The target was Ethyl tert-butyl ether degradation EthD from Hirsutella.

Target sequence: MPAIVMITYARSPDLQFNHSHYYSTHMPLCNQKWAKYGFQSWDVVEMTEDSPYALMCVMRWTSMEAYQKAMQEEGAEIMADIKNFTNVRPVALKGTVKEQWSAGK

Starting nanobody, numbered sequentially rather than by an antibody scheme: QVQLVEYGGGSVQAGGYLRLSCVASGSTFIINIMGWYRQAPGKERELVASILSSGSTYYADSVKGRFTISRDNAKNTVYLQMNSLKPEDTAVYYCAALNLNYWWDFYWGQGTQVTVSS

This is the structural model for those sequences.
């Protein structure tokens, strides 16, 4: 069953977020480390002002087990890099896709 | 505020065995991922073995068949049984704890020395 993992960064008055590091270093590190673990795609979403989150990364995995294995085997370096771009403690919201629809091409 | 304390390091002859344990304190929940890393002088820290709260295990190729990881979820304790030890297993062994839901929550122990003499 495909899985979605949403890495959320909450808004706060004290939020510090280095977008350059995030796009040039952190996300490429995820790609590099997790390429072989069923890491399918991601979208980085700048949230609207009415959202309690400032930014969210929506990650798509072949399965929840693939995500768990990727974190188990290669997660440590990626987690250690978080302090290099933000002071926010991200929360990973995760689930298994039960139903899907697409409008086509 | 999770603290990890390793026990069981020491010196043994090649072919010997040791059992490491690591106790996590300060957690109000079962830790998702617990494991063991090691670092020899002049080398990068490497993952040796890890275990999910579900019981699913990972072993580095260099230790498969010789090391066994296990855990007691009620105690947030992880164990590493190390058999058929070789001089190349000599390193500082670090307990680690990771959280699948909270990526900031990555913790290291202070390390315990394992020395295997030929």
């Amino acid at each position: 069953m495909p899985a979605i993992v949403m890495i959320t960064y909450a808004r706060s008055p004290d939020l510090q977020f280095n977008h350059s590091h995030y796009y040039s270093t952190h996300m490429p590190l995820c790609n590099q480390k997790w390429a072989k673990y069923g890491f399918q795609s991601w979208d980085v979403v700048e949230m609207t002002e009415d959202s309690p989150y400032a930014l969210m990364c929506v990650m798509r995995w072949t399965s929840m087990e693939a995500y768990q294995k990727a974190m188990q085997e290669e997660g440590a370096e990626i987690m250690a890099d978080i302090k290099n771009f933000t002071n926010v403690r991200p929360v990973a919201l995760k689930g298994t896709v039960k139903e899907q629809w697409s409008a086509g091409k | 505020q999770v603290q990890l304390v390793e026990y069981g390091g020491g010196s043994v002859q090649a072919g010997g065995y040791l059992r490491l344990s690591c106790v996590a304190s300060g957690s109000t929940f079962i830790i998702n991922i617990m494991g063991w890393y090691r670092q020899a002088p002049g080398k990068e820290r490497e993952l040796v073995a890890s275990i999910l709260s579900s019981g699913s295990t990972y072993y580095a190729d260099s230790v498969k068949g010789r090391f066994t990881i296990s855990r007691d979820n009620a105690k947030n304790t992880v164990y590493l049984q190390m058999n058929s030890l070789k001089p190349e297993d000599t390193a500082v062994y670090y307990c680690a704890a990771l959280n699948l839901n909270y990526w900031w929550d990555f913790y290291w122990g202070q390390g315990t020395q394992v020395t295997v003499s030929s």

All structures and binding outcomes here were computed, and none was measured.

## Round 1

Y58→I/N101→Q was applied to the starting nanobody. Y58 in CDR2 lay against target Q72 and E73, while N101 in CDR3 hydrogen-bonded to target K94 and, backbone to backbone, A92. Predicted affinity increased, making this the running best. I58 additionally reached target K69, and Q101 kept only the backbone bond, which needs no particular side chain. Neither substitution could be credited alone.

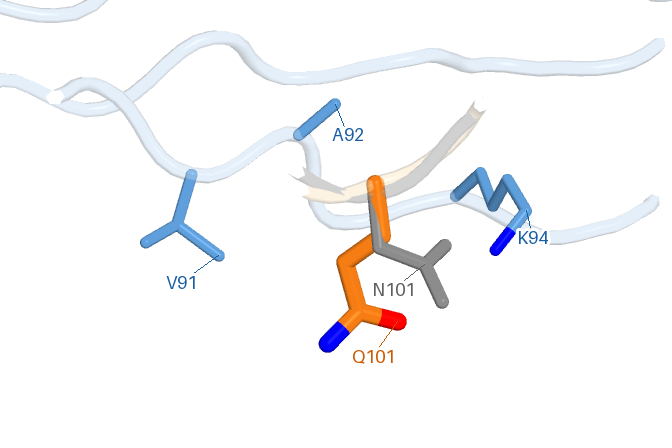
N101→Q near target V91, A92 and K94, with the old side chain gray, the new orange and target residues blue. Only one of the repeated predictions is pictured each time, with dashes for its possible hydrogen bonds; only those that persist from model to model count as bonds in the text.

## Round 2

L100→Y/F106→Y altered CDR3. L100 rested on target Y67, Q68 and M71, with a backbone hydrogen bond to Y67; F106 met target M79 and A80. The variant was a much poorer predicted binder. Y100 lost that bond and target Q68 while reaching K94, and Y106 met target A76 and M79. A ring at 100 may have fitted the helix less well than leucine.

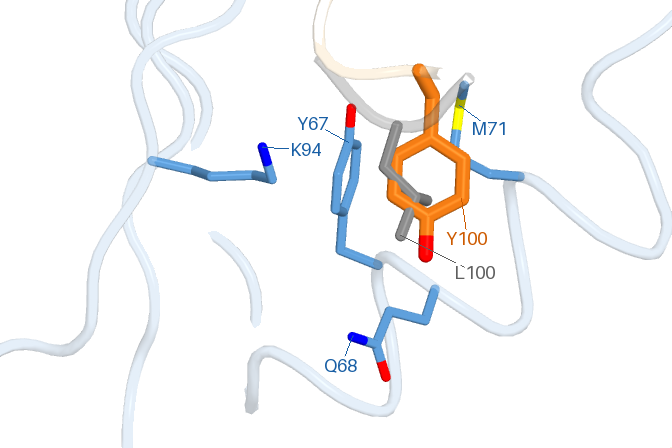
L100→Y beside target Y67, Q68, M71 and K94.

## Round 3

I58→Y/W103→G restored one starting residue and removed a CDR3 side chain. I58 touched target K69, Q72 and E73. W103 nestled among target I7, W34, M59, Y67, M71, M79, I82 and A92, hydrogen-bonding to Y67. Predicted affinity decreased sharply. The pose shifted, Y58 lost target K69, and G103 only grazed target R89 through A92. Emptying a largely hydrophobic pocket was probably the main cost.

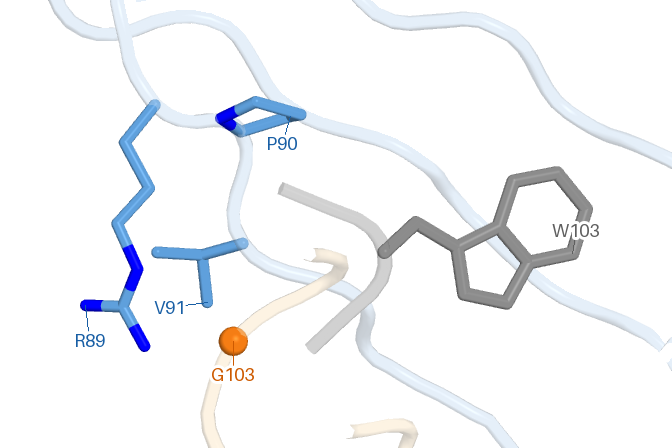
W103→G near target R89, P90 and V91, with the old binder laid onto the new pose.

## Round 4

I51→P/F106→P replaced a CDR2 residue that brushed target Q72 and a CDR3 residue lying on target M79 and A80. The pair was predicted to be very harmful. No reliable placement emerged, so contacts offered no explanation. Proline restricts the backbone and lacks an amide hydrogen, which may have distorted either loop.

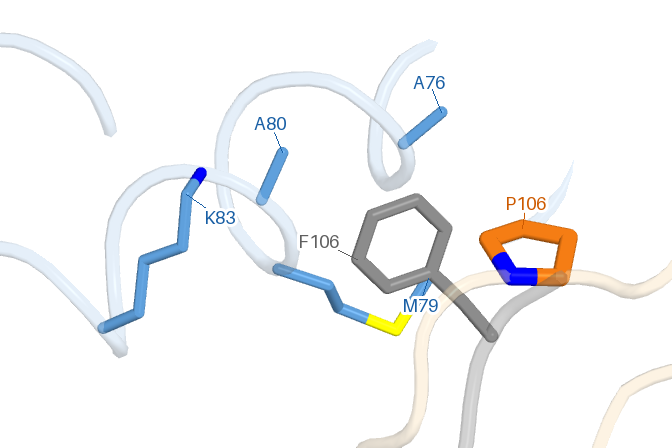
F106→P near target A76, M79, A80 and K83.

## Round 5

L98→Y/D105→G changed CDR3, where L98 covered target G75, A76 and M79, and D105 skimmed target M79. By the model, the variant was less likely to bind. Y98 hydrogen-bonded to the backbone of target M71 and Q72 but left M79, and G105 made no lasting contact. Binder W104 also lost target I82, K83 and N87. The new polar bonds perhaps failed to repay the lost packing.

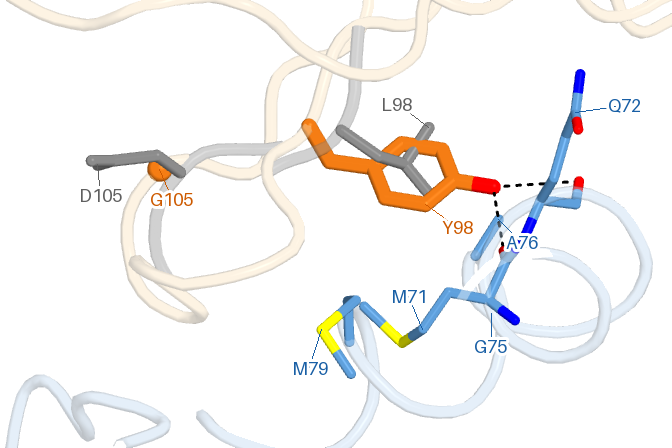
L98→Y/D105→G near target M71, Q72, G75, A76 and M79.

## Round 6

L52→N/Q101→V/W104→D spanned CDR2 and CDR3. L52 contacted target Q68 and Q72, Q101 bonded to the target A92 backbone, and W104 spread over target I82, K83, N87, V88 and R89. The combination was expected to hurt greatly. V101 retained the backbone bond, but N52 scarcely reached its partners and D104 kept only target R89, forming a salt bridge. That charge pair seemingly could not replace broad nonpolar contact.

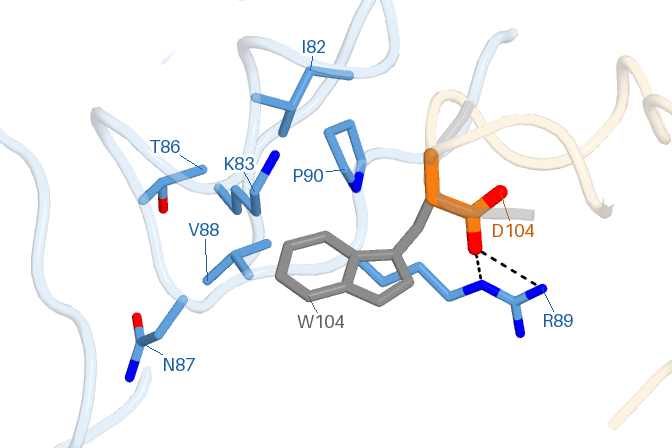
W104→D near target I82, K83, N87, V88 and R89.

## Round 7

In S56→M/L98→F/F106→V, the outgoing CDR2 serine had a backbone hydrogen bond to target Q72. L98 touched target G75, A76 and M79, and F106 touched target M79 and A80. This was a better predicted binder and became the running best. M56 kept the bond and reached target E65 and K69, F98 added target M71, and V106 sat on target A76 and M79. Binder W103 and W104 gained hydrogen bonds to the target P90 backbone, despite shedding some packing. Wider nonpolar coverage of the helices plausibly contributed, though no substitution was isolated.

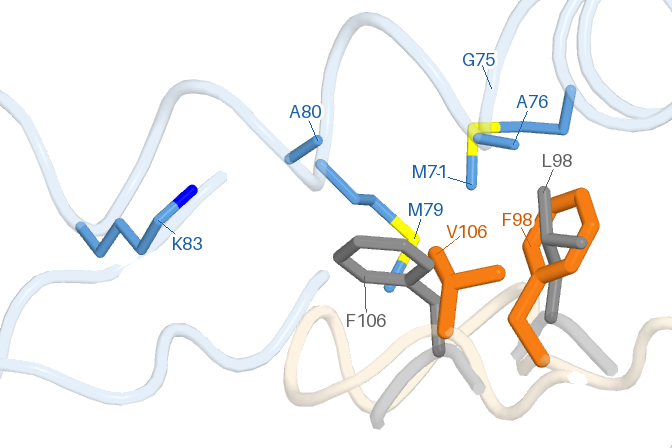
L98→F/F106→V near target M71, G75, A76, M79 and A80.

## Round 8

I58→N/D105→W replaced an isoleucine touching target Q72 and E73 and an aspartate that now formed a salt bridge with target R89. Predicted affinity fell steeply. N58 retained only target E73, W105 found no stable partner, and binder W104 lost its bond to target P90. Both the reduced packing and the missing charge pair could have mattered.

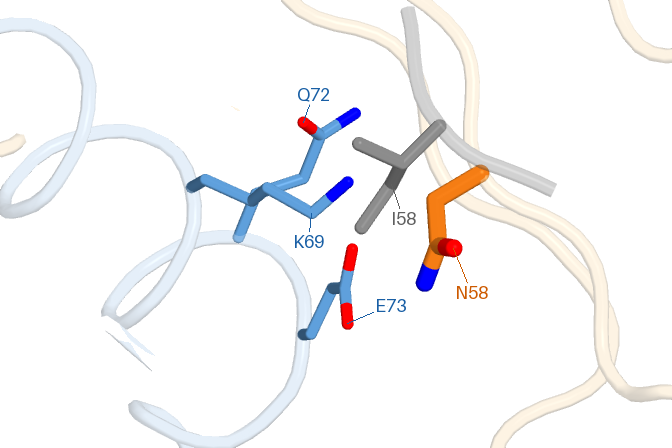
I58→N beside target K69, Q72 and E73.

## Round 9

M56→L/L100→F altered two helix contacts. M56 met target E65 and K69, and L100 met target Y67, Q68 and M71; their backbones bonded to target Q72 and Y67, respectively. The model made binding far less likely and gave no dependable pose. As in round 2, a ring at 100 may have fitted badly, although each time another substitution accompanied it.

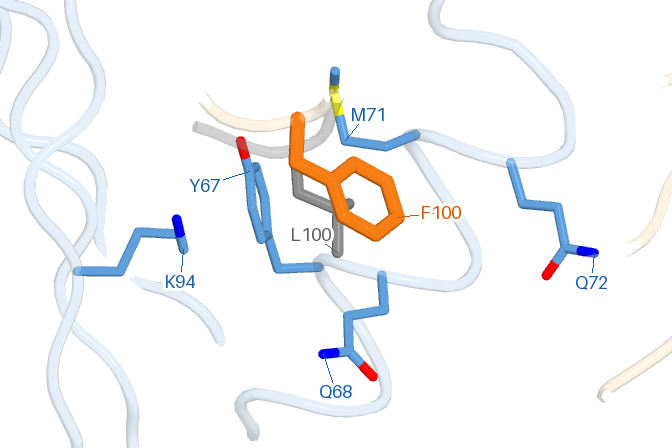
L100→F near target Y67, Q68, M71, Q72 and K94.

## Round 10

F98→W/L100→I/D105→R fell within CDR3. F98 covered target M71, G75, A76 and M79, L100 lay on target Y67, Q68 and M71, and D105 paired with target R89. The set was predicted to be strongly harmful. I100 preserved leucine's contacts, whereas W98 hydrogen-bonded to the target M71 backbone but lost G75. R105 merely brushed target M79. Oversizing position 98 and reversing the charge near target R89 were the likelier causes.

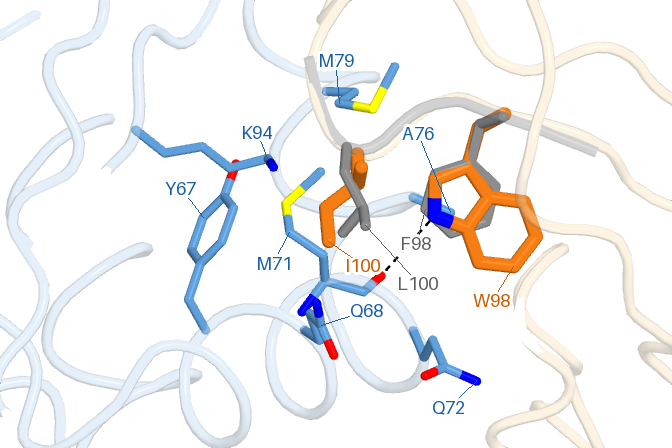
F98→W/L100→I near target Y67, Q68, M71, Q72, A76 and M79.

## Round 11

I51→D/Q101→I/W103→Q involved a marginal contact with target Q72, the backbone partner of target A92, and the pocket tryptophan, respectively. A far poorer predicted binder resulted, with no trustworthy pose. Glutamine probably could not fill the hydrophobic pocket, though a charge at 51, usually an inward-facing position, might also have disturbed CDR2.

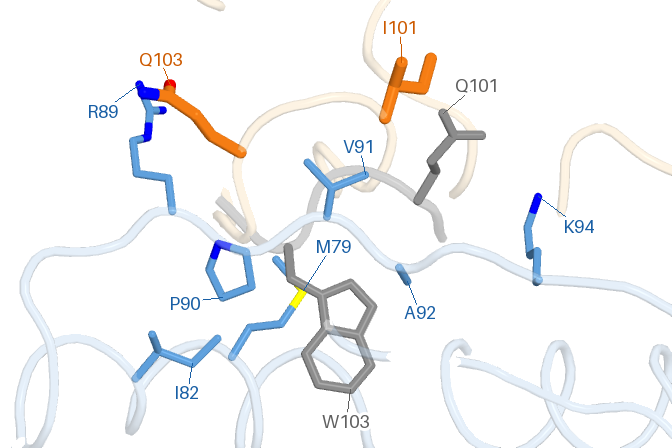
W103→Q/Q101→I near target M79, I82, P90 and A92, with the variant laid onto the earlier design's pose.

## Round 12

L52→H/W104→Q replaced a leucine against target Q68 and Q72 and a tryptophan that lay on target R89 and bonded to the P90 backbone. Predicted affinity decreased substantially. H52 hydrogen-bonded to target Q68 but left Q72, Q104 kept only target R89, and binder L100 lost target Y67. These polar replacements apparently supported the surrounding interface less well.

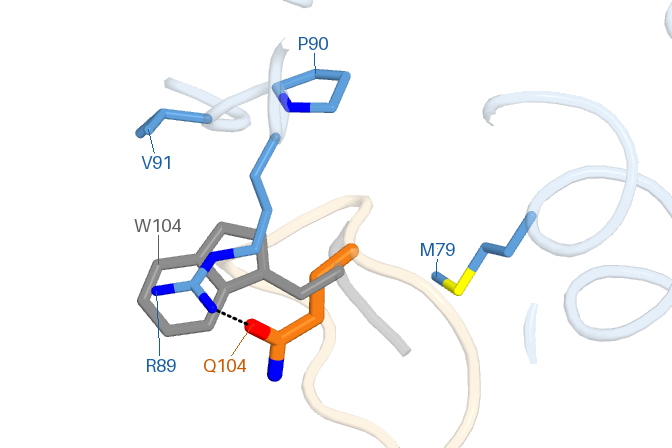
W104→Q near target M79, R89, P90 and V91.

## Round 13

I33→Q/F98→V changed residues in CDR1 and CDR3 that both touched target M71, with F98 also covering G75, A76 and M79. The pair was expected to hurt considerably. The model could not place this nanobody with confidence. One residue becoming polar and the other smaller may have left the target methionine poorly covered.

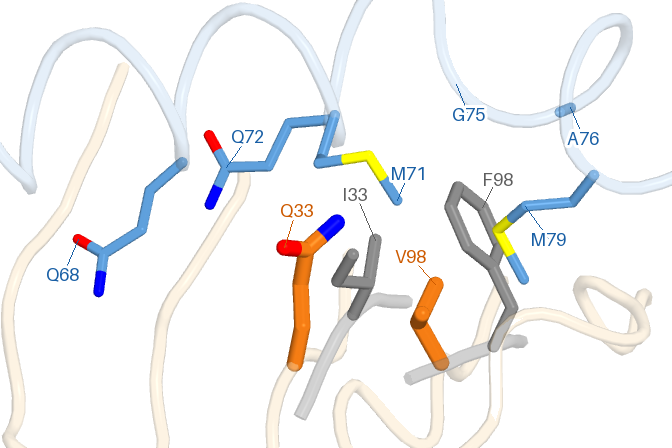
F98→V/I33→Q near target M71, Q72, G75, A76 and M79.

## Round 14

T57→D/F98→M/Y102→E came next. T57 in CDR2 grazed target Q72, F98 spanned target M71, G75, A76 and M79, and Y102 in CDR3 rested on target V91. Binding became much less likely, by the model. D57 stayed peripheral, M98 lost target M71, and E102 exchanged target V91 for R89. The lost hydrophobic contacts probably outweighed a new salt bridge between binder D105 and target K83.

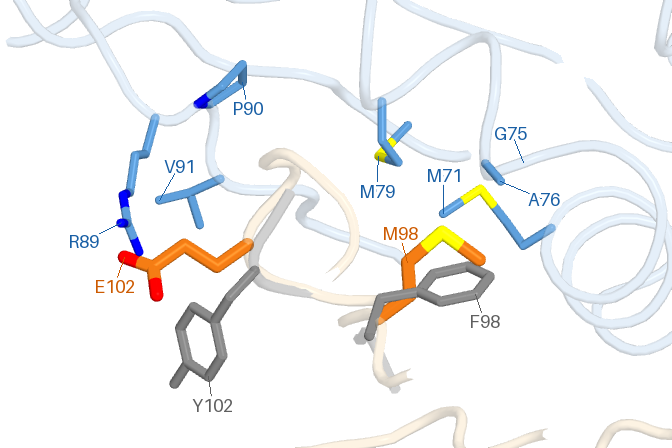
F98→M/Y102→E near target M71, M79, R89 and V91.

## Round 15

I31→E/T57→I replaced a CDR1 residue with no persistent target contact and a CDR2 residue that only brushed target Q72. The substitutions were predicted to be helpful and were carried into the running best. E31 still had no stable partner, and I57 remained marginal, so the contacts did not explain the gain.

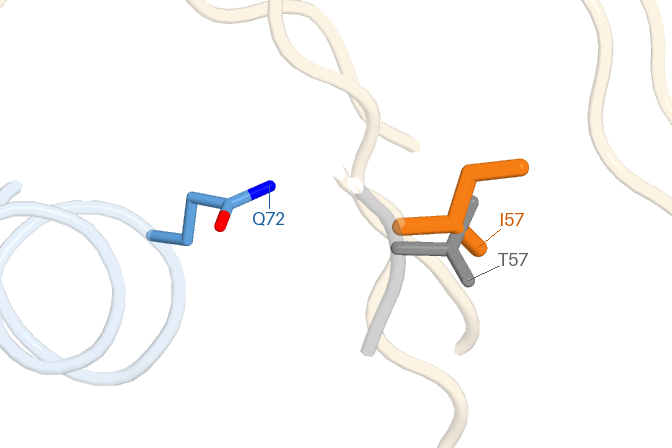
T57→I near target Q72.

## Round 16

I33→E/N99→G/Y107→R affected CDR1 and CDR3. I33 met target M71 and Q72, N99 skimmed target M71 and M79, and Y107 had no regular partner. Predicted affinity dropped markedly, and no credible pose was found. Echoing round 13, a polar residue at 33 may have suited target M71 poorly; glycine could also have loosened CDR3.

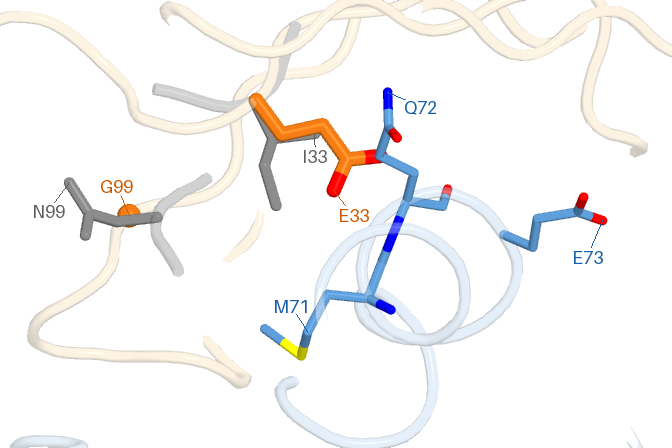
I33→E/N99→G near target M71, Q72 and E73, with the variant laid onto the earlier design's pose.

## Round 17

L52→K/N99→V/W103→E replaced the leucine on target Q68 and Q72, the asparagine grazing target M71 and M79, and the pocket tryptophan. This variant was a much poorer predicted binder. K52 hydrogen-bonded to target Q68, V99 had no consistent contact, and E103 abandoned the pocket for a salt bridge with target R89. Binder E44 also approached the like-charged target E77. Vacating the pocket was again the likeliest cause.

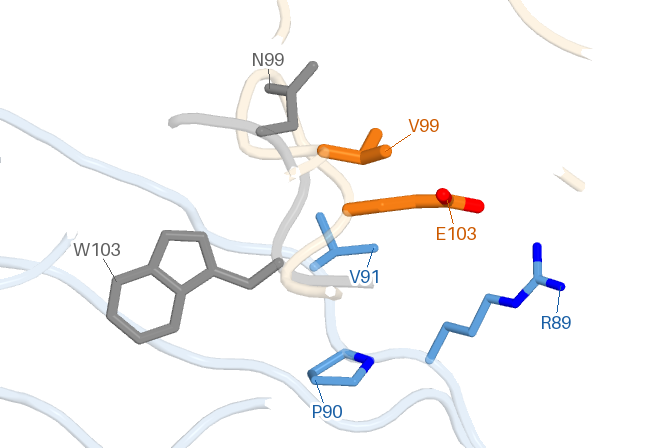
W103→E/N99→V near target R89, P90 and V91, with the old binder laid onto the new pose.

## Overall best and target preferences

The round 15 design was best overall, a far better predicted binder than the start, with a confidently modelled interface. It carried I31→E/S56→M/T57→I/Y58→I/L98→F/N101→Q/F106→V.

Final sequence: QVQLVEYGGGSVQAGGYLRLSCVASGSTFIENIMGWYRQAPGKERELVASILSSGMIIYADSVKGRFTISRDNAKNTVYLQMNSLKPEDTAVYYCAAFNLQYWWDVYWGQGTQVTVSS

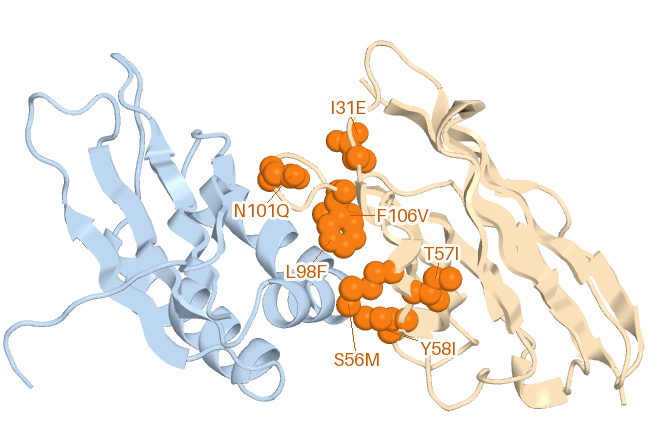
The final complex, with the target pale blue, the binder pale orange and side chains differing from the start as orange spheres.

Because substitutions always came in groups, individual preferences remained inferences. The predictions favored tryptophan at binder 103, filling the pocket lined by target I7, W34, Y67, M71, M79 and I82. Along the target helices from Y67 to M79, they favored nonpolar binder side chains of suitable size: I33, L52, M56, I58, F98, L100 and V106, with S50 hydrogen-bonding to target Q72. On the target's R89 to K94 segment, they favored backbone pairing through binder Q101 and W103, aromatic Y102 and W104, and acidic D105 opposite target R89.

The predictions disfavored variants with small or polar residues at binder 103, polar replacements at 33, 52 or 104, rings at 100, or prolines at 51 and 106. New hydrogen bonds or salt bridges gained at the expense of hydrophobic contact repeatedly accompanied lower predicted affinity.